Mutations in a minibinder against an XRE-family transcriptional regulator

The target is a transcriptional regulator with an XRE-family HTH domain from Actinomycetes, possibly just one domain of the protein.

Target sequence: MARRALVRSGSDFGVAVAEARAIRGLTQAATAELAGVERTYLARIEAGATTLLLDRILRILRRLGAEVIVLLPEEDHDPRP

Starting binder sequence: MLEEGARLLERAQRRILRPFEGVSRPAVVVSGNRLYVFVEDLSEAERRRRVREADASGFPIIPAGESQ

Every structure and binding outcome here is predicted by computation, and none has been measured.

Mutant 1. If the binder mutation A to V at position 64 is made, is the result a stronger or weaker predicted binder? Prediction: Neither; comparable to before. Binder A64 lies in a loop and rests against target V15. The mutant cannot be placed reliably on the target, so what valine does there is uncertain. The starting design remains the parent sequence.

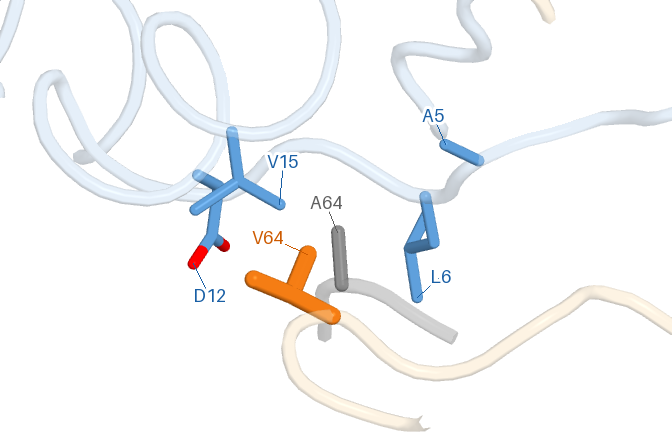
A to V at binder position 64, with the old side chain gray, the new one orange, and target A5, L6, D12 and V15 blue. The close-ups each come from a single predicted structure, whose polar contacts are dashed; the text counts only contacts that most of the models share.

Mutant 2. What is the verdict on F to Y at position 38 with E to D at position 66: tighter, looser or the same predicted binding? Prediction: Looser. In the parent sequence, strand residue F38 contacts target L71, and loop residue E66 forms a salt bridge with target R8. An added hydroxyl or a shorter acid could disturb these contacts, but the modelled complex is uncertain and neither mutation can be singled out. Both are dropped.

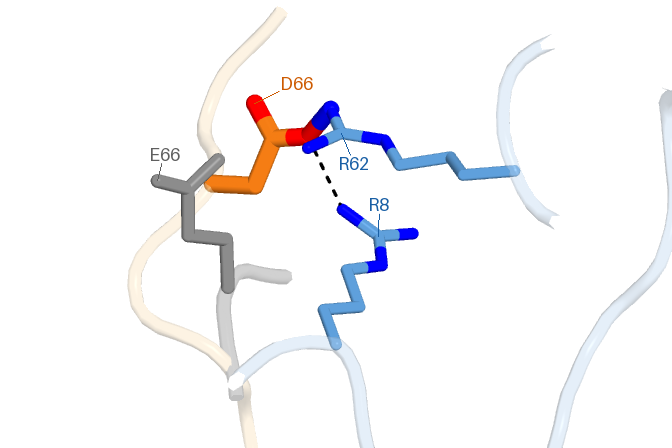
E to D at position 66, with target R8 and R62 and the old binder overlaid on the new pose.

Mutant 3. Which label fits A to E at position 12 with S to L at position 67: beneficial, detrimental or neutral? Prediction: Beneficial, by a large margin. In the binder's first helix, A12 only grazes target L54 and I57, whereas the longer E12 lies against both and reaches L53. In the binder's tail, S67 has no stable partner, while L67 meets target V15, E19 and L72. Binder I61 and I62 also gain contacts with target R3 and R4, though binder L8 and S57 lose theirs. Both new side chains plausibly bury more surface, and the credit cannot be divided. This mutant becomes the parent sequence.

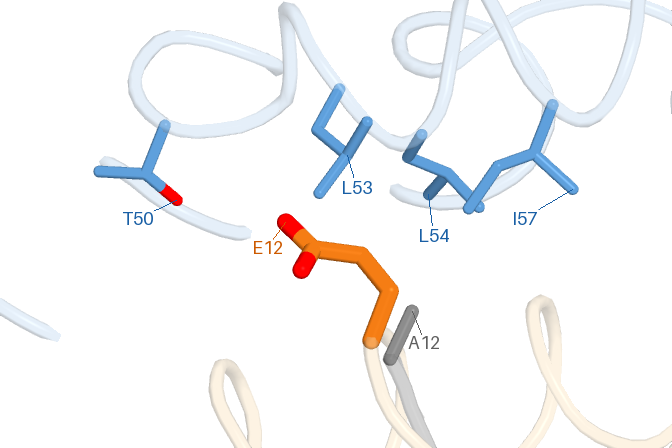
A to E at position 12, with target T50, L53, L54 and I57.

Mutant 4. Does A to K at position 54 make this a better predicted binder? Prediction: No, a worse one. Either residue, in the binder's second helix, touches target L71 and makes a backbone hydrogen bond to target R4. Elsewhere, binder F59 and I62 lose contact with target M1 and R3, while binder A64 gains target V15. The long, positive lysine may unsettle the target's arginine-bearing N-terminus. Alanine stays.

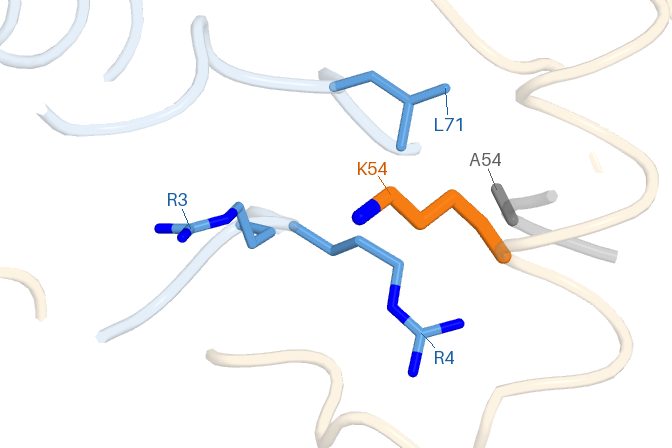
A to K at position 54, with target R3, R4 and L71.

Mutant 5. With E to R at position 12 and Y to N at position 36, is the binder expected to be stronger or weaker? Prediction: Much weaker. Binder E12 sits against target L53, L54 and I57, and Y36, on the binder's strand, covers target I69 and L71. No dependable complex emerges for the mutant. The charge reversal, the loss of the aromatic ring or both could be responsible, and neither mutation is kept.

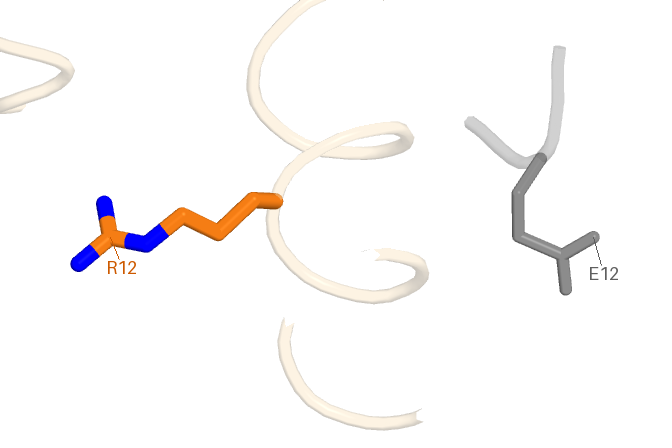
E to R at position 12, with the old binder overlaid on the new pose and no target residues drawn.

Mutant 6. Is modelled binding tighter, looser or the same after A to D at position 64? Prediction: Looser. In the current parent sequence, A64 shares a backbone hydrogen bond with target L6 and sits against target D12. Aspartate keeps neither contact and only brushes target R3, while binder I62 loses its backbone pairing with target R4. Repulsion from target D12 is a reasonable inference, consistent with uncharged valine making little difference earlier. Alanine is retained.

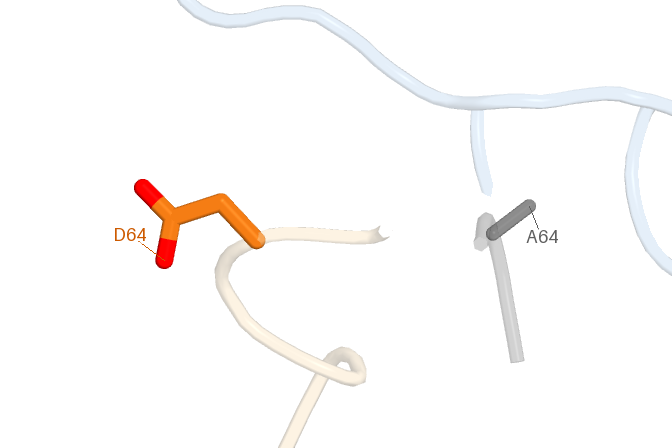
A to D at position 64, with the old binder overlaid on the new pose and no target residues drawn.

Mutant 7. Is L to P at position 9 beneficial, detrimental or neutral? Prediction: Strongly detrimental. Binder L9 extends from the first helix onto the hydrophobic target residues I57 and L61. The mutant has no trustworthy bound arrangement. Proline lacks both leucine's reach and a backbone NH, so it probably removes that packing and distorts the helix. The parent sequence is unchanged.

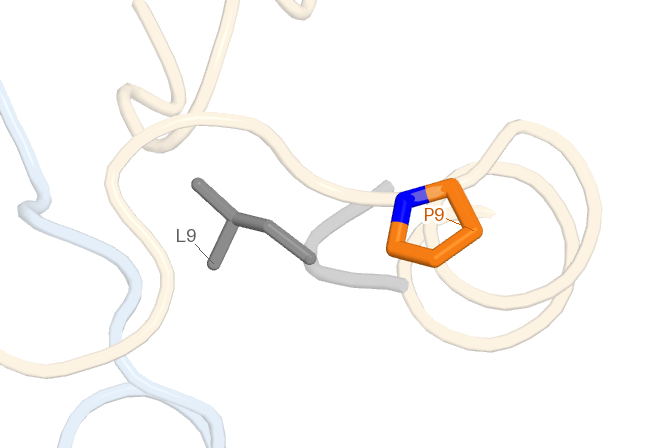
L to P at position 9, with the old binder overlaid on the new pose and no target residues drawn.

Mutant 8. Does V to L at position 39 improve predicted binding? Prediction: Yes, it does. Just past the binder's strand, V39 scarcely reaches target V17, A20 and V70. Leucine, one carbon larger, settles against these and also target F13 and A16, apparently filling a hydrophobic hollow that valine leaves partly empty. Binder V23 gains a backbone hydrogen bond to target R24 as well. L39 joins the parent sequence.

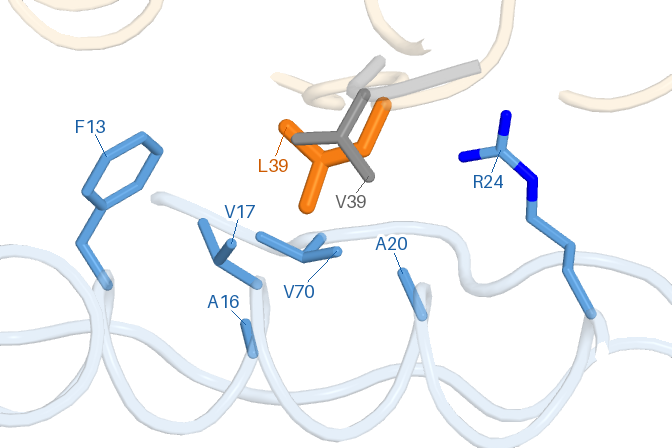
V to L at position 39, with target F13, A16, V17, A20, R24 and V70.

Mutant 9. If S to Q at position 57 is made, is the predicted binder stronger or weaker? Prediction: Neither; about as before. Binder loop residue S57 only skims target R4, and glutamine finds no lasting partner, which suggests the position contributes little. Elsewhere, binder I16 gains target T51 while binder L17 loses target I45. Serine stays.

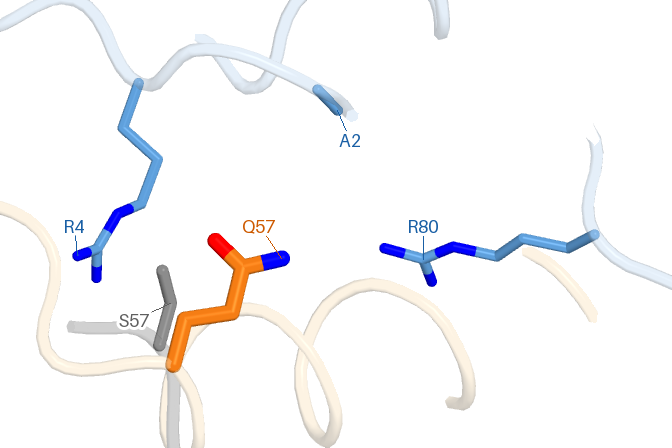
S to Q at position 57, with target A2, R4 and R80.

Mutant 10. What is the verdict on D to P at position 41: tighter, looser or the same computed binding? Prediction: Tighter. Binder D41, in a loop, has no consistent target contact, and proline makes only a glancing one with target R24. Its neighbour E40 now leans on that arginine, although binder I16 loses a backbone hydrogen bond to target Y41. With so little direct contact, proline may help by stiffening the binder loop that carries L39 and E40. P41 is carried forward.

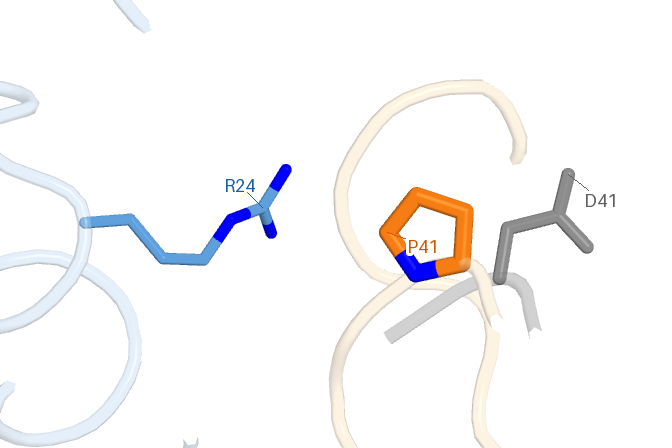
D to P at position 41, with target R24.

Mutant 11. Which label suits R to V at position 15: beneficial, detrimental or neutral? Prediction: Detrimental. Binder R15, in the first helix, lightly touches target T51, and valine has no steady partner. Binder L17 loses target I45, but binder E12, I16 and V23 gain contacts, so the contacts do not clearly explain the result. Valine's lower preference for helices may matter. Arginine is kept.

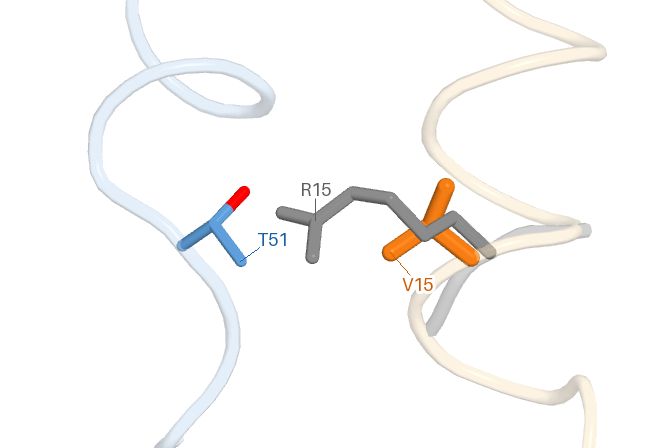
R to V at position 15, with target T51.

Mutant 12. Do L to F at position 8 and R to Y at position 50 make a better predicted binder? Prediction: No, a far worse one. Binder L8, in the first helix, has marginal contact with target I57. Binder R50, in the second, lies along target E74 and forms a salt bridge that tyrosine cannot make. The mutant's placement is unreliable, and this pair alone cannot show which mutation does the harm. Both are discarded.

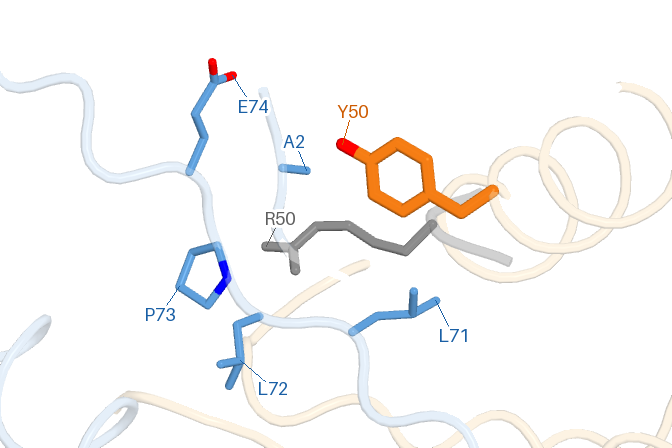
R to Y at position 50, with target A2, L71, L72, P73 and E74.

Mutant 13. With E to D at position 40 and F to V at position 59, is expected binding stronger or weaker? Prediction: Neither; comparable to the parent sequence. Both positions are in binder loops. D40 keeps the contacts with target R24 and P73, and V59 loses target M1 but preserves the backbone hydrogen bond to target R4. Binder Y36 trades target L71 for R4, and binder P41 sits more firmly against target R24. The gains and losses seem to balance, and neither mutation is adopted.

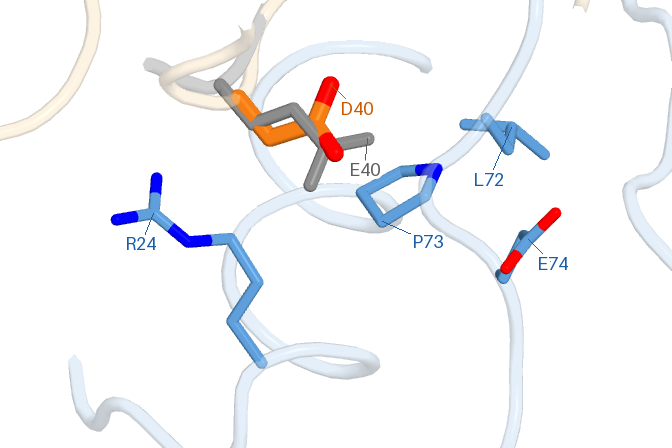
E to D at position 40, with target R24, L72, P73 and E74.

Mutant 14. Does E to Q at position 12 give tighter, looser or the same modelled binding? Prediction: Looser. The similarly sized glutamine still lies against target L53, L54 and I57, but the hydrogen bond that E12 makes to target T51 in the current parent sequence disappears. Binder I16 regains its backbone bond to target Y41. The charged carboxylate is probably the better acceptor for the threonine, so length alone seems insufficient here. Glutamate stays.

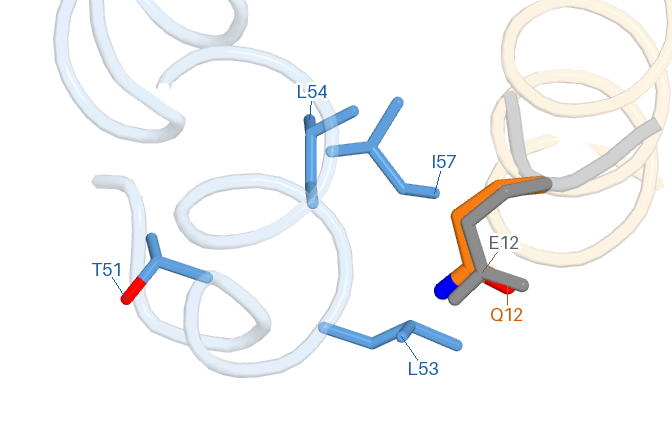
E to Q at position 12, with target T51, L53, L54 and I57.

Mutant 15. Is R to Y at position 50, on its own, beneficial, detrimental or neutral? Prediction: Highly detrimental. Tyrosine touches target A2 and P73 but gives up arginine's packing and salt bridge with target E74. Among other shifts, binder V23 loses target L34 and binder I61 loses target R4, and new contacts at binder I16, A64 and G65 do not compensate. The lost charge pair is a likely cause. This mutation could account for mutant 12 by itself, leaving the effect of binder F8 unknown. Arginine remains.

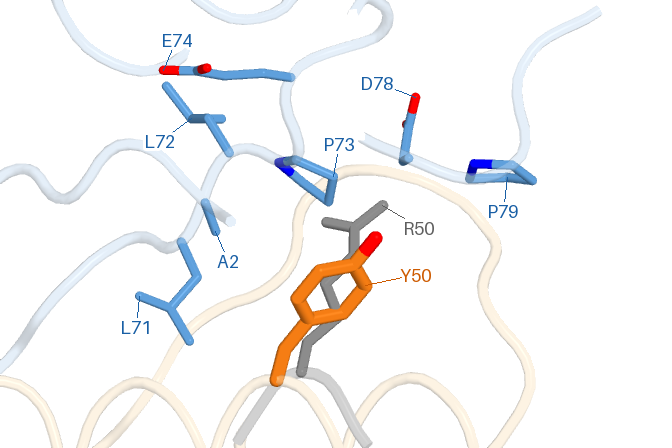
R to Y at position 50, with target A2, L71, L72, P73, E74, D78 and P79.

Mutant 16. Does A to W at position 54 make this a better predicted binder? Prediction: No, a much worse one. Tryptophan keeps alanine's contact with target L71 and its backbone hydrogen bond to target R4, and adds packing against target A2 and R4. However, binder R50 loses its salt bridge to target E74. Since lysine also fares poorly here, the likely lesson is that bulk at this position displaces more useful contacts nearby. The mutation is dropped.

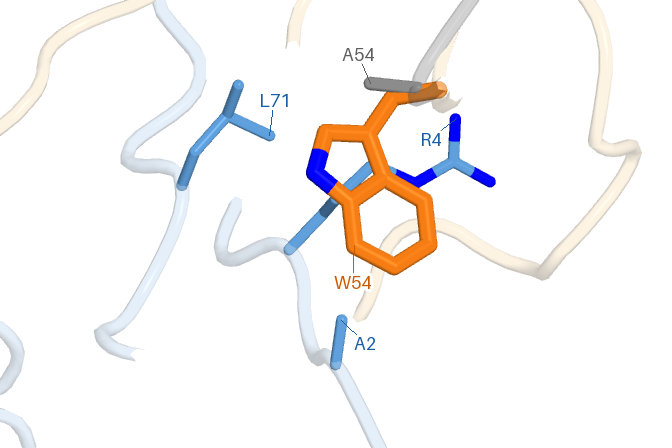
A to W at position 54, with target A2, R4 and L71.

The best design overall is mutant 10, which has a confidently modelled interface and is predicted to bind far better than the start. It carries A to E at position 12, V to L at position 39, D to P at position 41 and S to L at position 67.

Final binder sequence: MLEEGARLLEREQRRILRPFEGVSRPAVVVSGNRLYVFLEPLSEAERRRRVREADASGFPIIPAGELQ

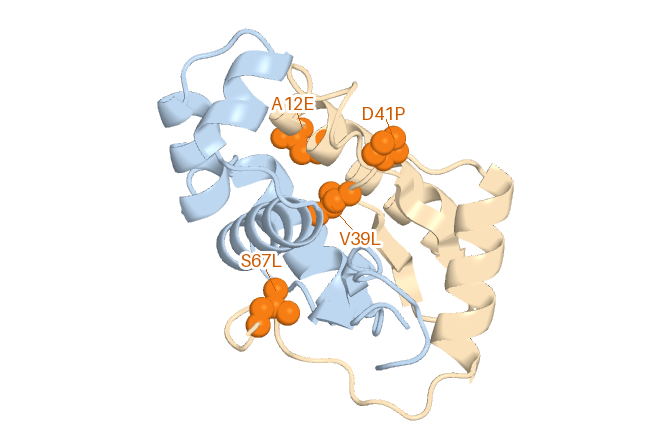
The whole final complex, with the target pale blue, the binder pale orange and the side chains that differ from the start as orange spheres.

What does this target want from a binder? The predictions favor a strand, binder N33 to F38, that pairs its backbone with target E67, I69 and L71 and offers hydrophobic or aromatic side chains at positions 35 to 38. Binder I62 and A64 add backbone pairing with target R4 and L6. Binder I16, L17, P19 and F20 cover further hydrophobic surface, though no mutant tests them.

In the binder's first helix, the predictions favor leucine at position 9 against target I57 and L61, and glutamate at position 12, which combines packing with a hydrogen bond to target T51. They also favor leucine at position 39 for the hollow around target F13 and V70, proline at loop position 41, arginine at position 50 opposite target E74, and a small alanine at position 54. Leucine at position 67 looks useful, although it is never tested alone. Binder positions 40, 57 and 59 tolerate the substitutions tried.

The predictions argue against proline at position 9 or valine at position 15 in the helix, glutamine at position 12, tyrosine at position 50, a bulky residue at position 54, and an acid at position 64 beside target D12.